Interviewer: The target is a bacterial pyridoxamine 5'-phosphate oxidase family protein: MTRAALLAFLRGAKLMVEATVAPSGAPQAAVVGFVVTDDLELVFDTDTGARKHTNLAADPRIALVIWEGAITVQLEGVADLPTGDTLERIRAAYLAGFPDGHARAAARPISYLRVRPRWVRYSDLGQEPPRIVELAL

The starting design is a 64-residue minibinder: MFVIDDHGDVEIRPEGGDYSRAEMLRALDLLKELFDRYRDAGYSQEEALVRAAREANRIVEEER

Here is the predicted structure of the unmutated complex.
């Protein structure tokens, strides 16, 4: 599985499950919309009052799952809160994928998070035998 | 299975843990299908996701 194939799969998806770590150490999960950049950055927005925002501010570790039919992509990495030109670039990427995000950001305190994956597993259980590929990034 | 919090986040809560694996997979597939349907109908990302989550919950509960 190539980097280009992974990007193509991620670009076809709009939703992912994100898992973060609460201050207690407990796992917490939510469904979010996302976009992916050419540099394999997964970008999502969050209300700054949301649990995931608090969690990631204290512990940047994040796990992500994207699913389509019999295919599951699992990603692990760290999230950050970019500033400056990096923020403008990832915000623009997000808003291109979700243009209604302009109105959302005007109405709510919104931050944009970037995940750079460090590990990926692609699983296709629709094949016989199943195809499972792991990448270290 | 899906819980909508005070900030409009669609959370997955383990305390609903009497759902079977098949029911959980069903709910996730419904969420994607319904999200796309509501987006095509013109709902914002936030509203589409909340509506999809609520409807997916109802469908899975009805099928049980």

Where do they meet?

Designer: The binder's second strand pairs with the backbone of target Ala29 and Val31. Its helices cover target Leu15, Trp67 and Phe98, with salt bridges around them. Every structure and binding effect here is computed, not measured.

Interviewer: The start is our first template, the design to beat. On its second strand, Glu11 pairs with target Arg51; on its first helix, Phe35 touches target Lys14 and Leu15. Does mutating glutamate 11 to alanine and phenylalanine 35 to glutamine weaken the interaction?

Designer: Yes, the predicted interaction weakens greatly. The salt bridge disappears, and Gln35 keeps only target Leu15. Either loss could matter.

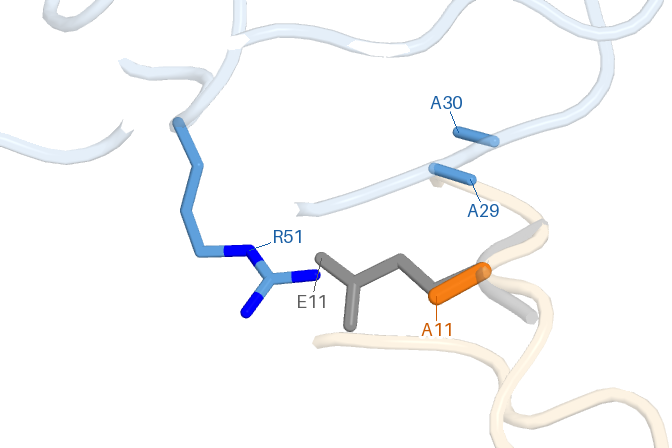
Glutamate 11 to alanine, old side chain gray and new orange, with target Ala29, Ala30 and Arg51 in blue. These views use one predicted model apiece and draw its polar contacts as dashes; only those that persist from model to model count as bonds in the text.

Interviewer: Binder Arg39, on the first helix, forms a salt bridge with target Asp100. How's binding affected by arginine 39 to tyrosine?

Designer: Positively, in the prediction. Tyr39 hydrogen-bonds to target Asp100 and rests against Phe98, so it probably suits a spot both polar and aromatic. This candidate becomes the template.

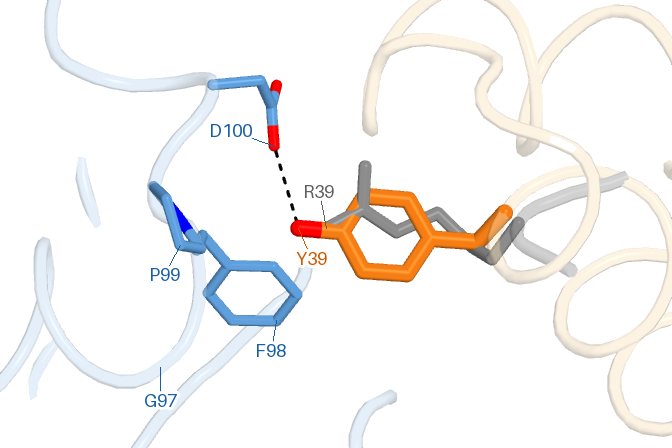
Arginine 39 to tyrosine, with target Phe98 and Asp100.

Interviewer: Binder Leu31 touches target Val31, while Gln45, on the second helix, contacts target Gly33, Tyr94, Phe98 and Asp100. Is binding better after leucine 31 to tyrosine and glutamine 45 to phenylalanine, or not?

Designer: Not. It's predicted to be far worse. No reliable bound arrangement emerges, so I can only suspect crowding by the rings or the loss of glutamine's hydrogen bonds.

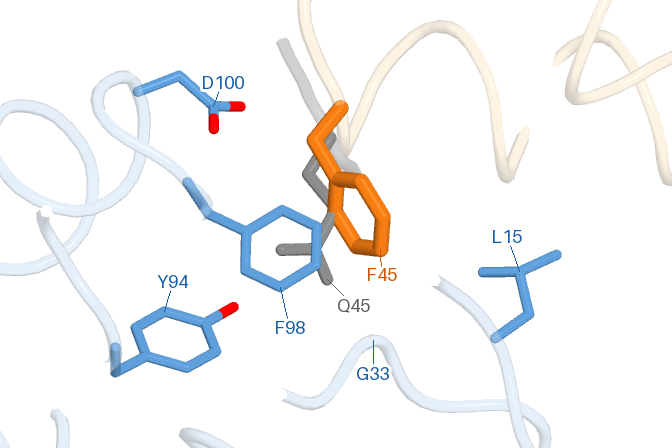
Glutamine 45 to phenylalanine, with target Gly33, Tyr94 and Phe98.

Interviewer: Binder Lys32, on the first helix, lies against target Trp67, hydrogen-bonds to its backbone and pairs with Glu68. Does lysine 32 to threonine weaken or strengthen binding?

Designer: Neither; modelled binding is steady. Thr32 keeps only the packing against target Trp67, suggesting that lysine's polar contacts are dispensable. The template keeps lysine.

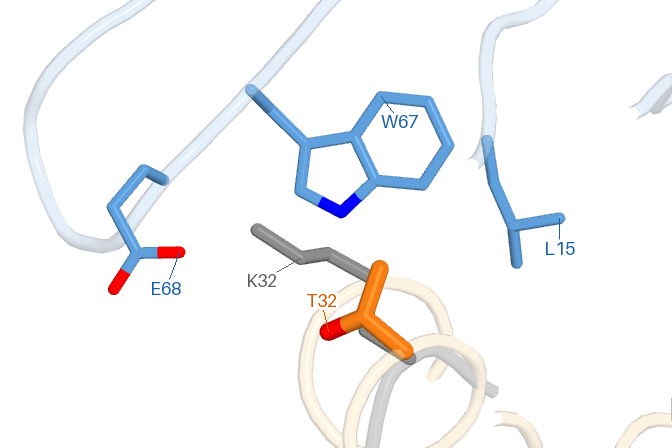
Lysine 32 to threonine, with target Trp67 and Glu68.

Interviewer: His7, in a binder loop, contacts target Gly49, Ala50 and Arg108. Does histidine 7 to tyrosine, with glutamate 11 to glutamine opposite target Arg51, weaken the interaction?

Designer: No, the computed interaction is essentially unaffected. Tyr7 adds contact with target Asp47, and Gln11 trades the salt bridge for a hydrogen bond and packing. Neither mutation is adopted here.

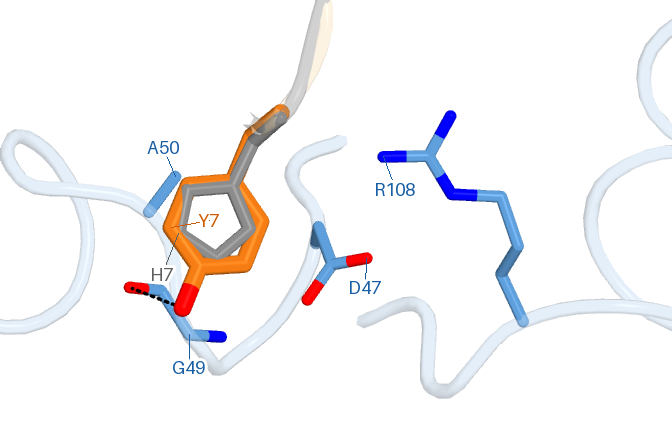
Histidine 7 to tyrosine, with target Asp47, Gly49, Ala50 and Arg108.

Interviewer: Binder Val10 pairs backbone to backbone with target Val31. How's binding affected by valine 10 to leucine, plus glutamate 11 to aspartate at the neighbouring salt bridge?

Designer: Negatively, by a large predicted margin. Both pairings survive. Leu10 now touches target Val31 while binder Leu49 loses it, so the larger side chain may disturb the packing.

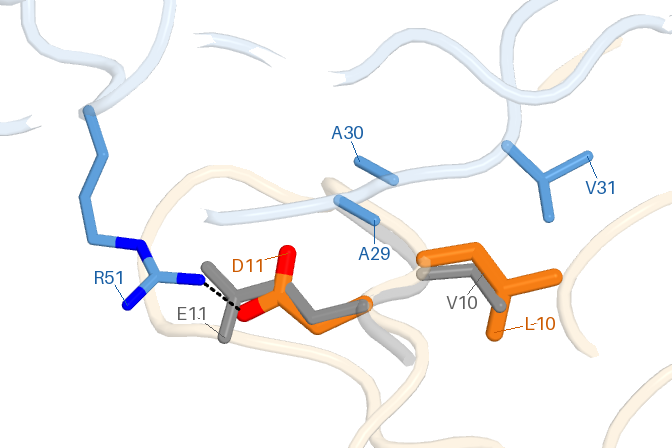
Valine 10 to leucine and glutamate 11 to aspartate, with target Val31 and Arg51.

Interviewer: Is binding better after glutamate 11 to aspartate alone, or not?

Designer: Not better; it's predicted to be unchanged, and the template stays. The shorter acid still reaches target Arg51. That implicates Leu10 in the previous loss, alone or in combination with Asp11.

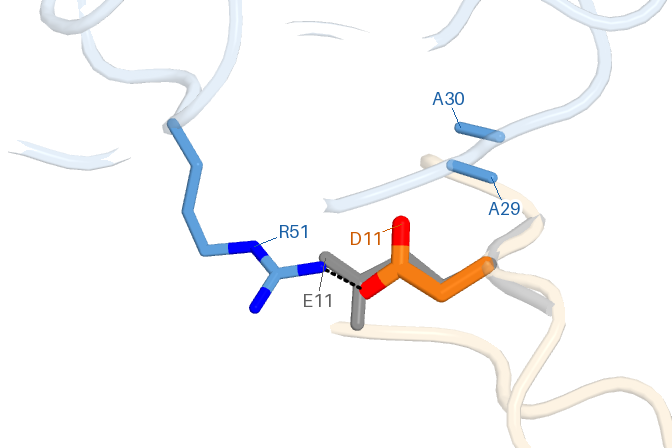
Glutamate 11 to aspartate, with target Ala29, Ala30 and Arg51.

Interviewer: Binder Glu11 pairs with target Arg51, and Tyr39 meets target Phe98 and Asp100. Does glutamate 11 to lysine with tyrosine 39 to phenylalanine weaken or strengthen binding?

Designer: It sharply weakens predicted binding. Lys11 puts a positive charge beside target Arg51, Phe39 lacks the hydroxyl that bonded to target Asp100, and binder His7 loses its hydrogen bonds. Repulsion and lost bonds may both contribute.

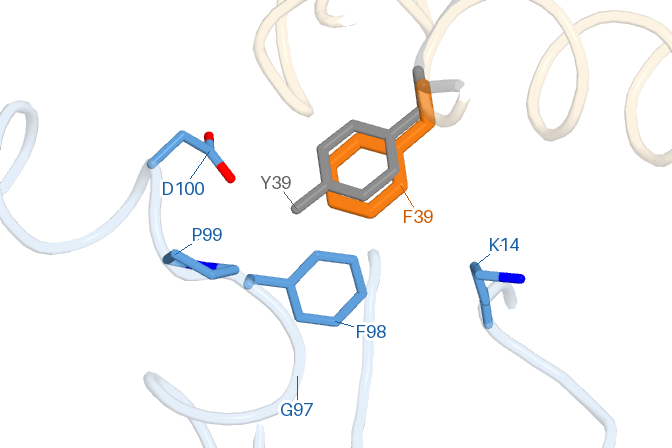
Tyrosine 39 to phenylalanine, with target Lys14, Phe98 and Asp100.

Interviewer: Binder Asp29 grazes target Trp67, and Ser44, between the binder's helices, touches target Asp100. Does aspartate 29 to serine with serine 44 to threonine weaken the interaction?

Designer: No, the modelled interaction hardly changes. Both contacts persist, so these positions seem to tolerate modest substitutions. The template stays.

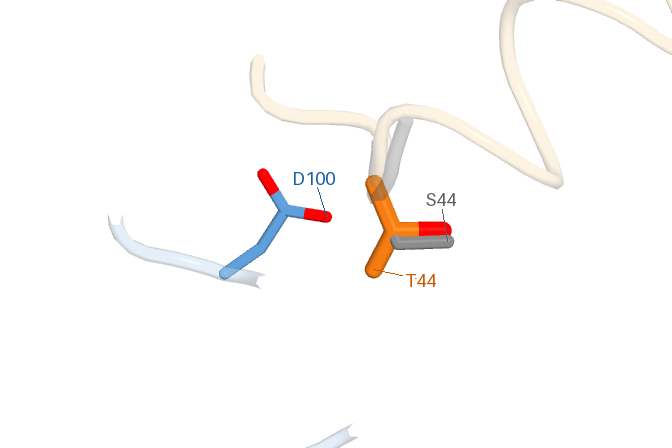
Serine 44 to threonine, with target Asp100.

Interviewer: On the binder's strand, Asp9 pairs with target Lys52, and Val10 with the backbone of target Val31. How's binding affected by aspartate 9 to tryptophan and valine 10 to isoleucine?

Designer: Negatively; the predicted drop is large. The backbone pairing holds, but Trp9 only brushes target Asp47 and Lys52, and binder Glu46 loses target Arg104. Lost charge pairing or added bulk could be responsible.

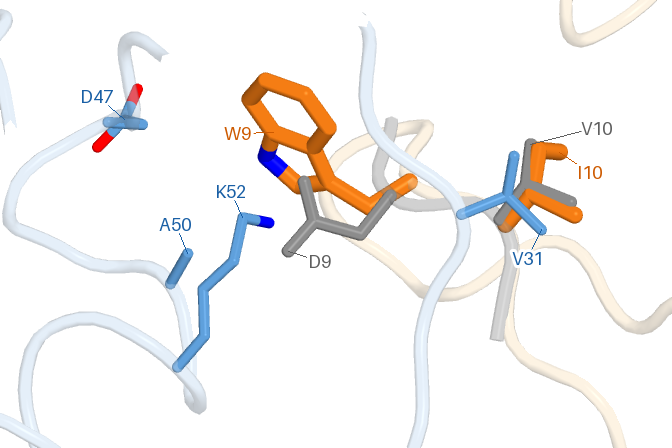
Aspartate 9 to tryptophan and valine 10 to isoleucine, with target Val31, Asp47 and Lys52.

Interviewer: Binder Phe35 sits against target Lys14 and Leu15. Is binding better after phenylalanine 35 to tyrosine, or not?

Designer: Not. It's predicted to be worse. Tyr35 keeps both partners, so its contacts don't explain the drop. Perhaps a hydroxyl is costly to bury there.

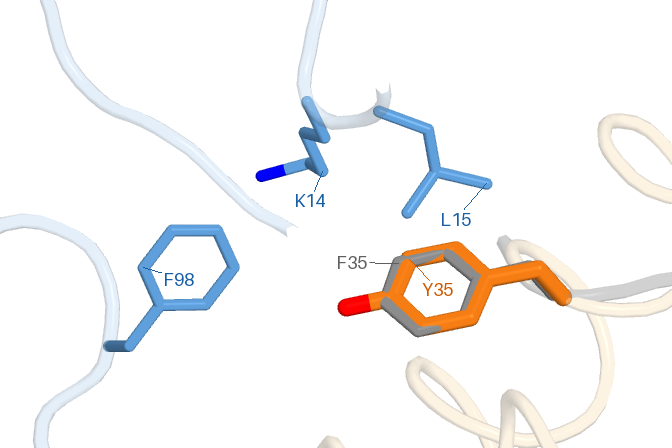
Phenylalanine 35 to tyrosine, with target Lys14, Leu15 and Phe98.

Interviewer: Binder Lys32 holds target Trp67 and Glu68. Does lysine 32 to tyrosine weaken or strengthen binding?

Designer: It weakens computed binding, although Tyr32 touches target Ala13, Leu15 and Trp67 and bonds to the backbone of Lys14. Threonine gives up lysine's polar contacts harmlessly, so the ring's bulk is the likelier problem.

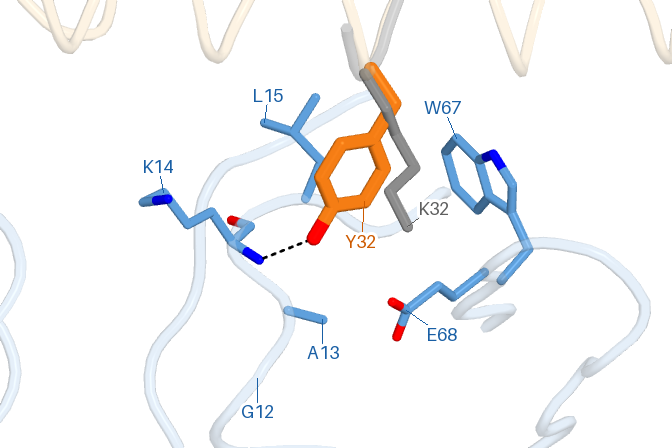
Lysine 32 to tyrosine, with target Ala13, Lys14, Leu15 and Trp67.

Interviewer: Binder Phe35 touches target Lys14 and Leu15, and Ser44 touches target Asp100. Does phenylalanine 35 to glutamate with serine 44 to tyrosine weaken the interaction?

Designer: Yes, severely, in the prediction. Glu35 gains a salt bridge to target Lys14 and Tyr44 still meets target Asp100, but binder Tyr39 loses both its partners. The new charge pair apparently cannot make up for the disrupted packing, whichever mutation causes it.

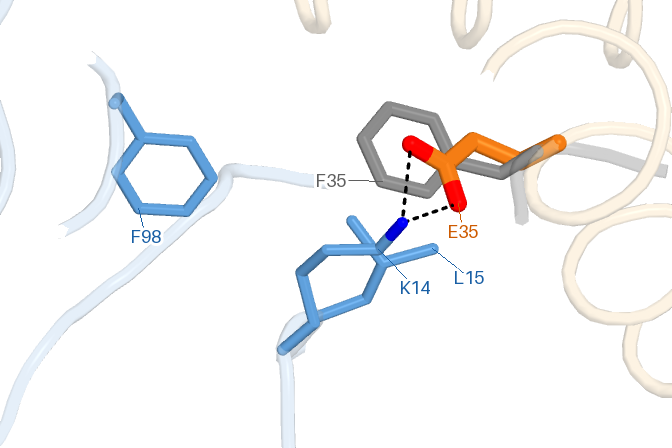
Phenylalanine 35 to glutamate, with target Lys14, Leu15 and Phe98.

Interviewer: Binder His7 meets target Gly49, Ala50 and Arg108, while its strand neighbour Gly8 has no lasting target contact. How's binding affected by histidine 7 to tyrosine and glycine 8 to asparagine?

Designer: Positively, as modelled, and this candidate becomes the template. Tyr7 keeps those contacts and adds target Asp47; Asn8 finds no stable partner. Tyr7 brings no gain alongside Gln11, so either Asn8 helps, perhaps by stiffening the strand, or Gln11 masks a benefit. The contacts don't settle it.

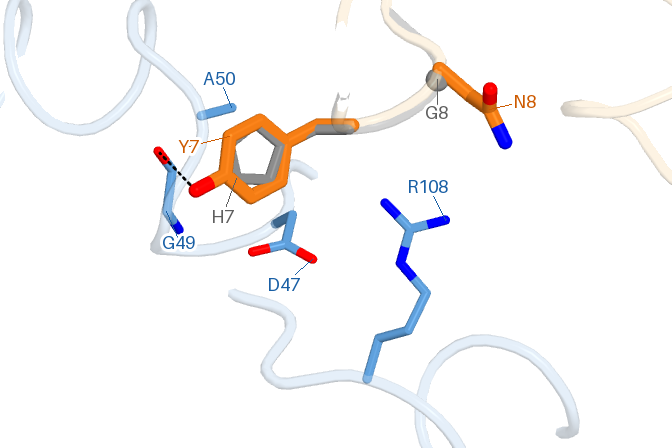
Histidine 7 to tyrosine and glycine 8 to asparagine, with target Asp47, Gly49, Ala50 and Arg108.

Interviewer: Ala27 and Arg37, on the binder's first helix, make no consistent target contact. Is binding better after alanine 27 to glycine and arginine 37 to glutamine, or not?

Designer: Not better; expected binding is about the same, probably because both remain outside the interface. Neither is kept.

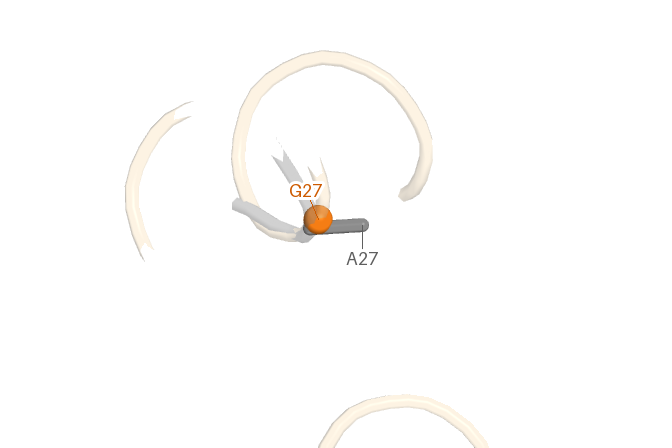
Alanine 27 to glycine, with no target residue near enough to draw.

Interviewer: On the binder's second helix, Glu46 pairs with target Arg104 and Arg108, and Leu49 touches target Leu15 and Val31. Does glutamate 46 to glutamine with leucine 49 to valine weaken or strengthen binding?

Designer: It weakens predicted binding. Gln46 loses the salt bridges, and the shorter Val49 no longer reaches target Val31. Charge and reach may both count.

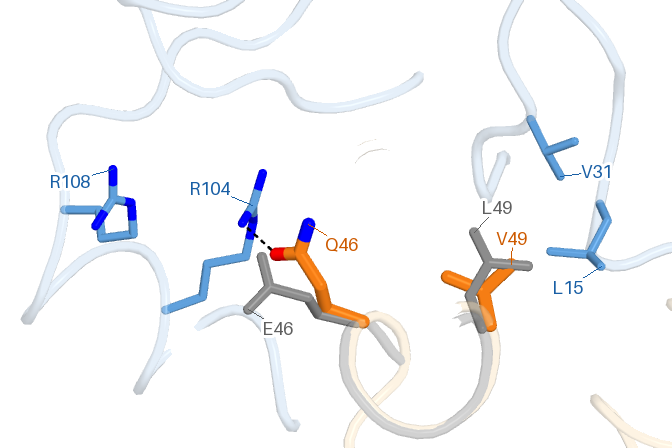
Glutamate 46 to glutamine and leucine 49 to valine, with target Leu15, Val31, Arg104 and Arg108.

Interviewer: Binder Arg21, on the first helix, has no regular partner on the target. Does arginine 21 to alanine weaken the interaction?

Designer: No, the computed interaction is essentially unaffected. Ala21 has no partner either, which likely explains it. The template stays.

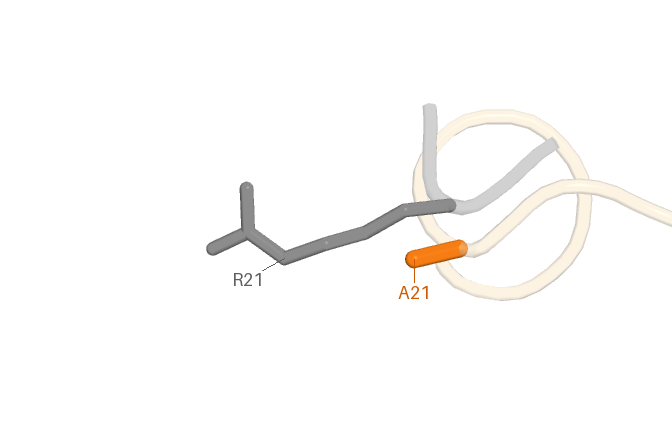
Arginine 21 to alanine, with no target residue near enough to draw.

Interviewer: Which candidate is best overall?

Designer: The one carrying histidine 7 to tyrosine, glycine 8 to asparagine and arginine 39 to tyrosine. It is predicted to bind better than the start, with a confidently modelled interface: MFVIDDYNDVEIRPEGGDYSRAEMLRALDLLKELFDRYYDAGYSQEEALVRAAREANRIVEEER

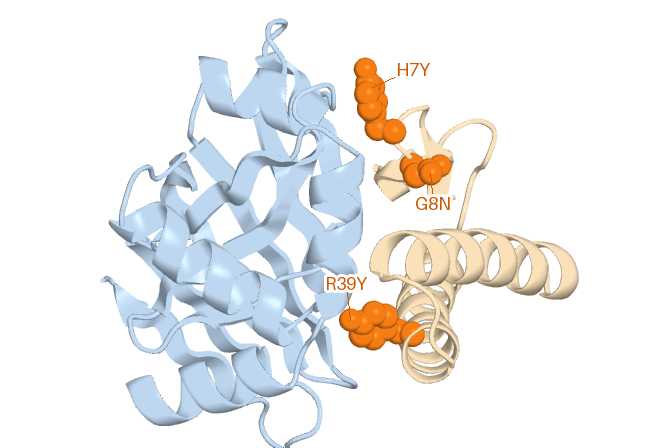
The final complex, target pale blue and binder pale orange, with side chains that differ from the start as orange spheres.

Interviewer: So what does this target want from a binder?

Designer: The predictions favor a strand whose Val10 and Ile12 pair with target Val31 and Ala29. They favor acids at binder positions 9, 11 and 46, facing target Lys52, Arg51 and the Arg104 and Arg108 pair; either acid serves at 11.

Binder Leu28, Leu31, Phe35 and Leu49 supply nonpolar packing, while Gln45 hydrogen-bonds to target Tyr94. Tyrosine at 39, offering both a ring and a hydroxyl, is the clearest gain, and Tyr7 with Asn8 is favored as a pair.

The predictions argue against tyrosine at binder positions 32 and 35. Less certainly, because these mutations come in pairs, they disfavor extra bulk at 9, 10, 31 or 45, alanine or lysine at 11, polar side chains at 35, and a shorter one at 49.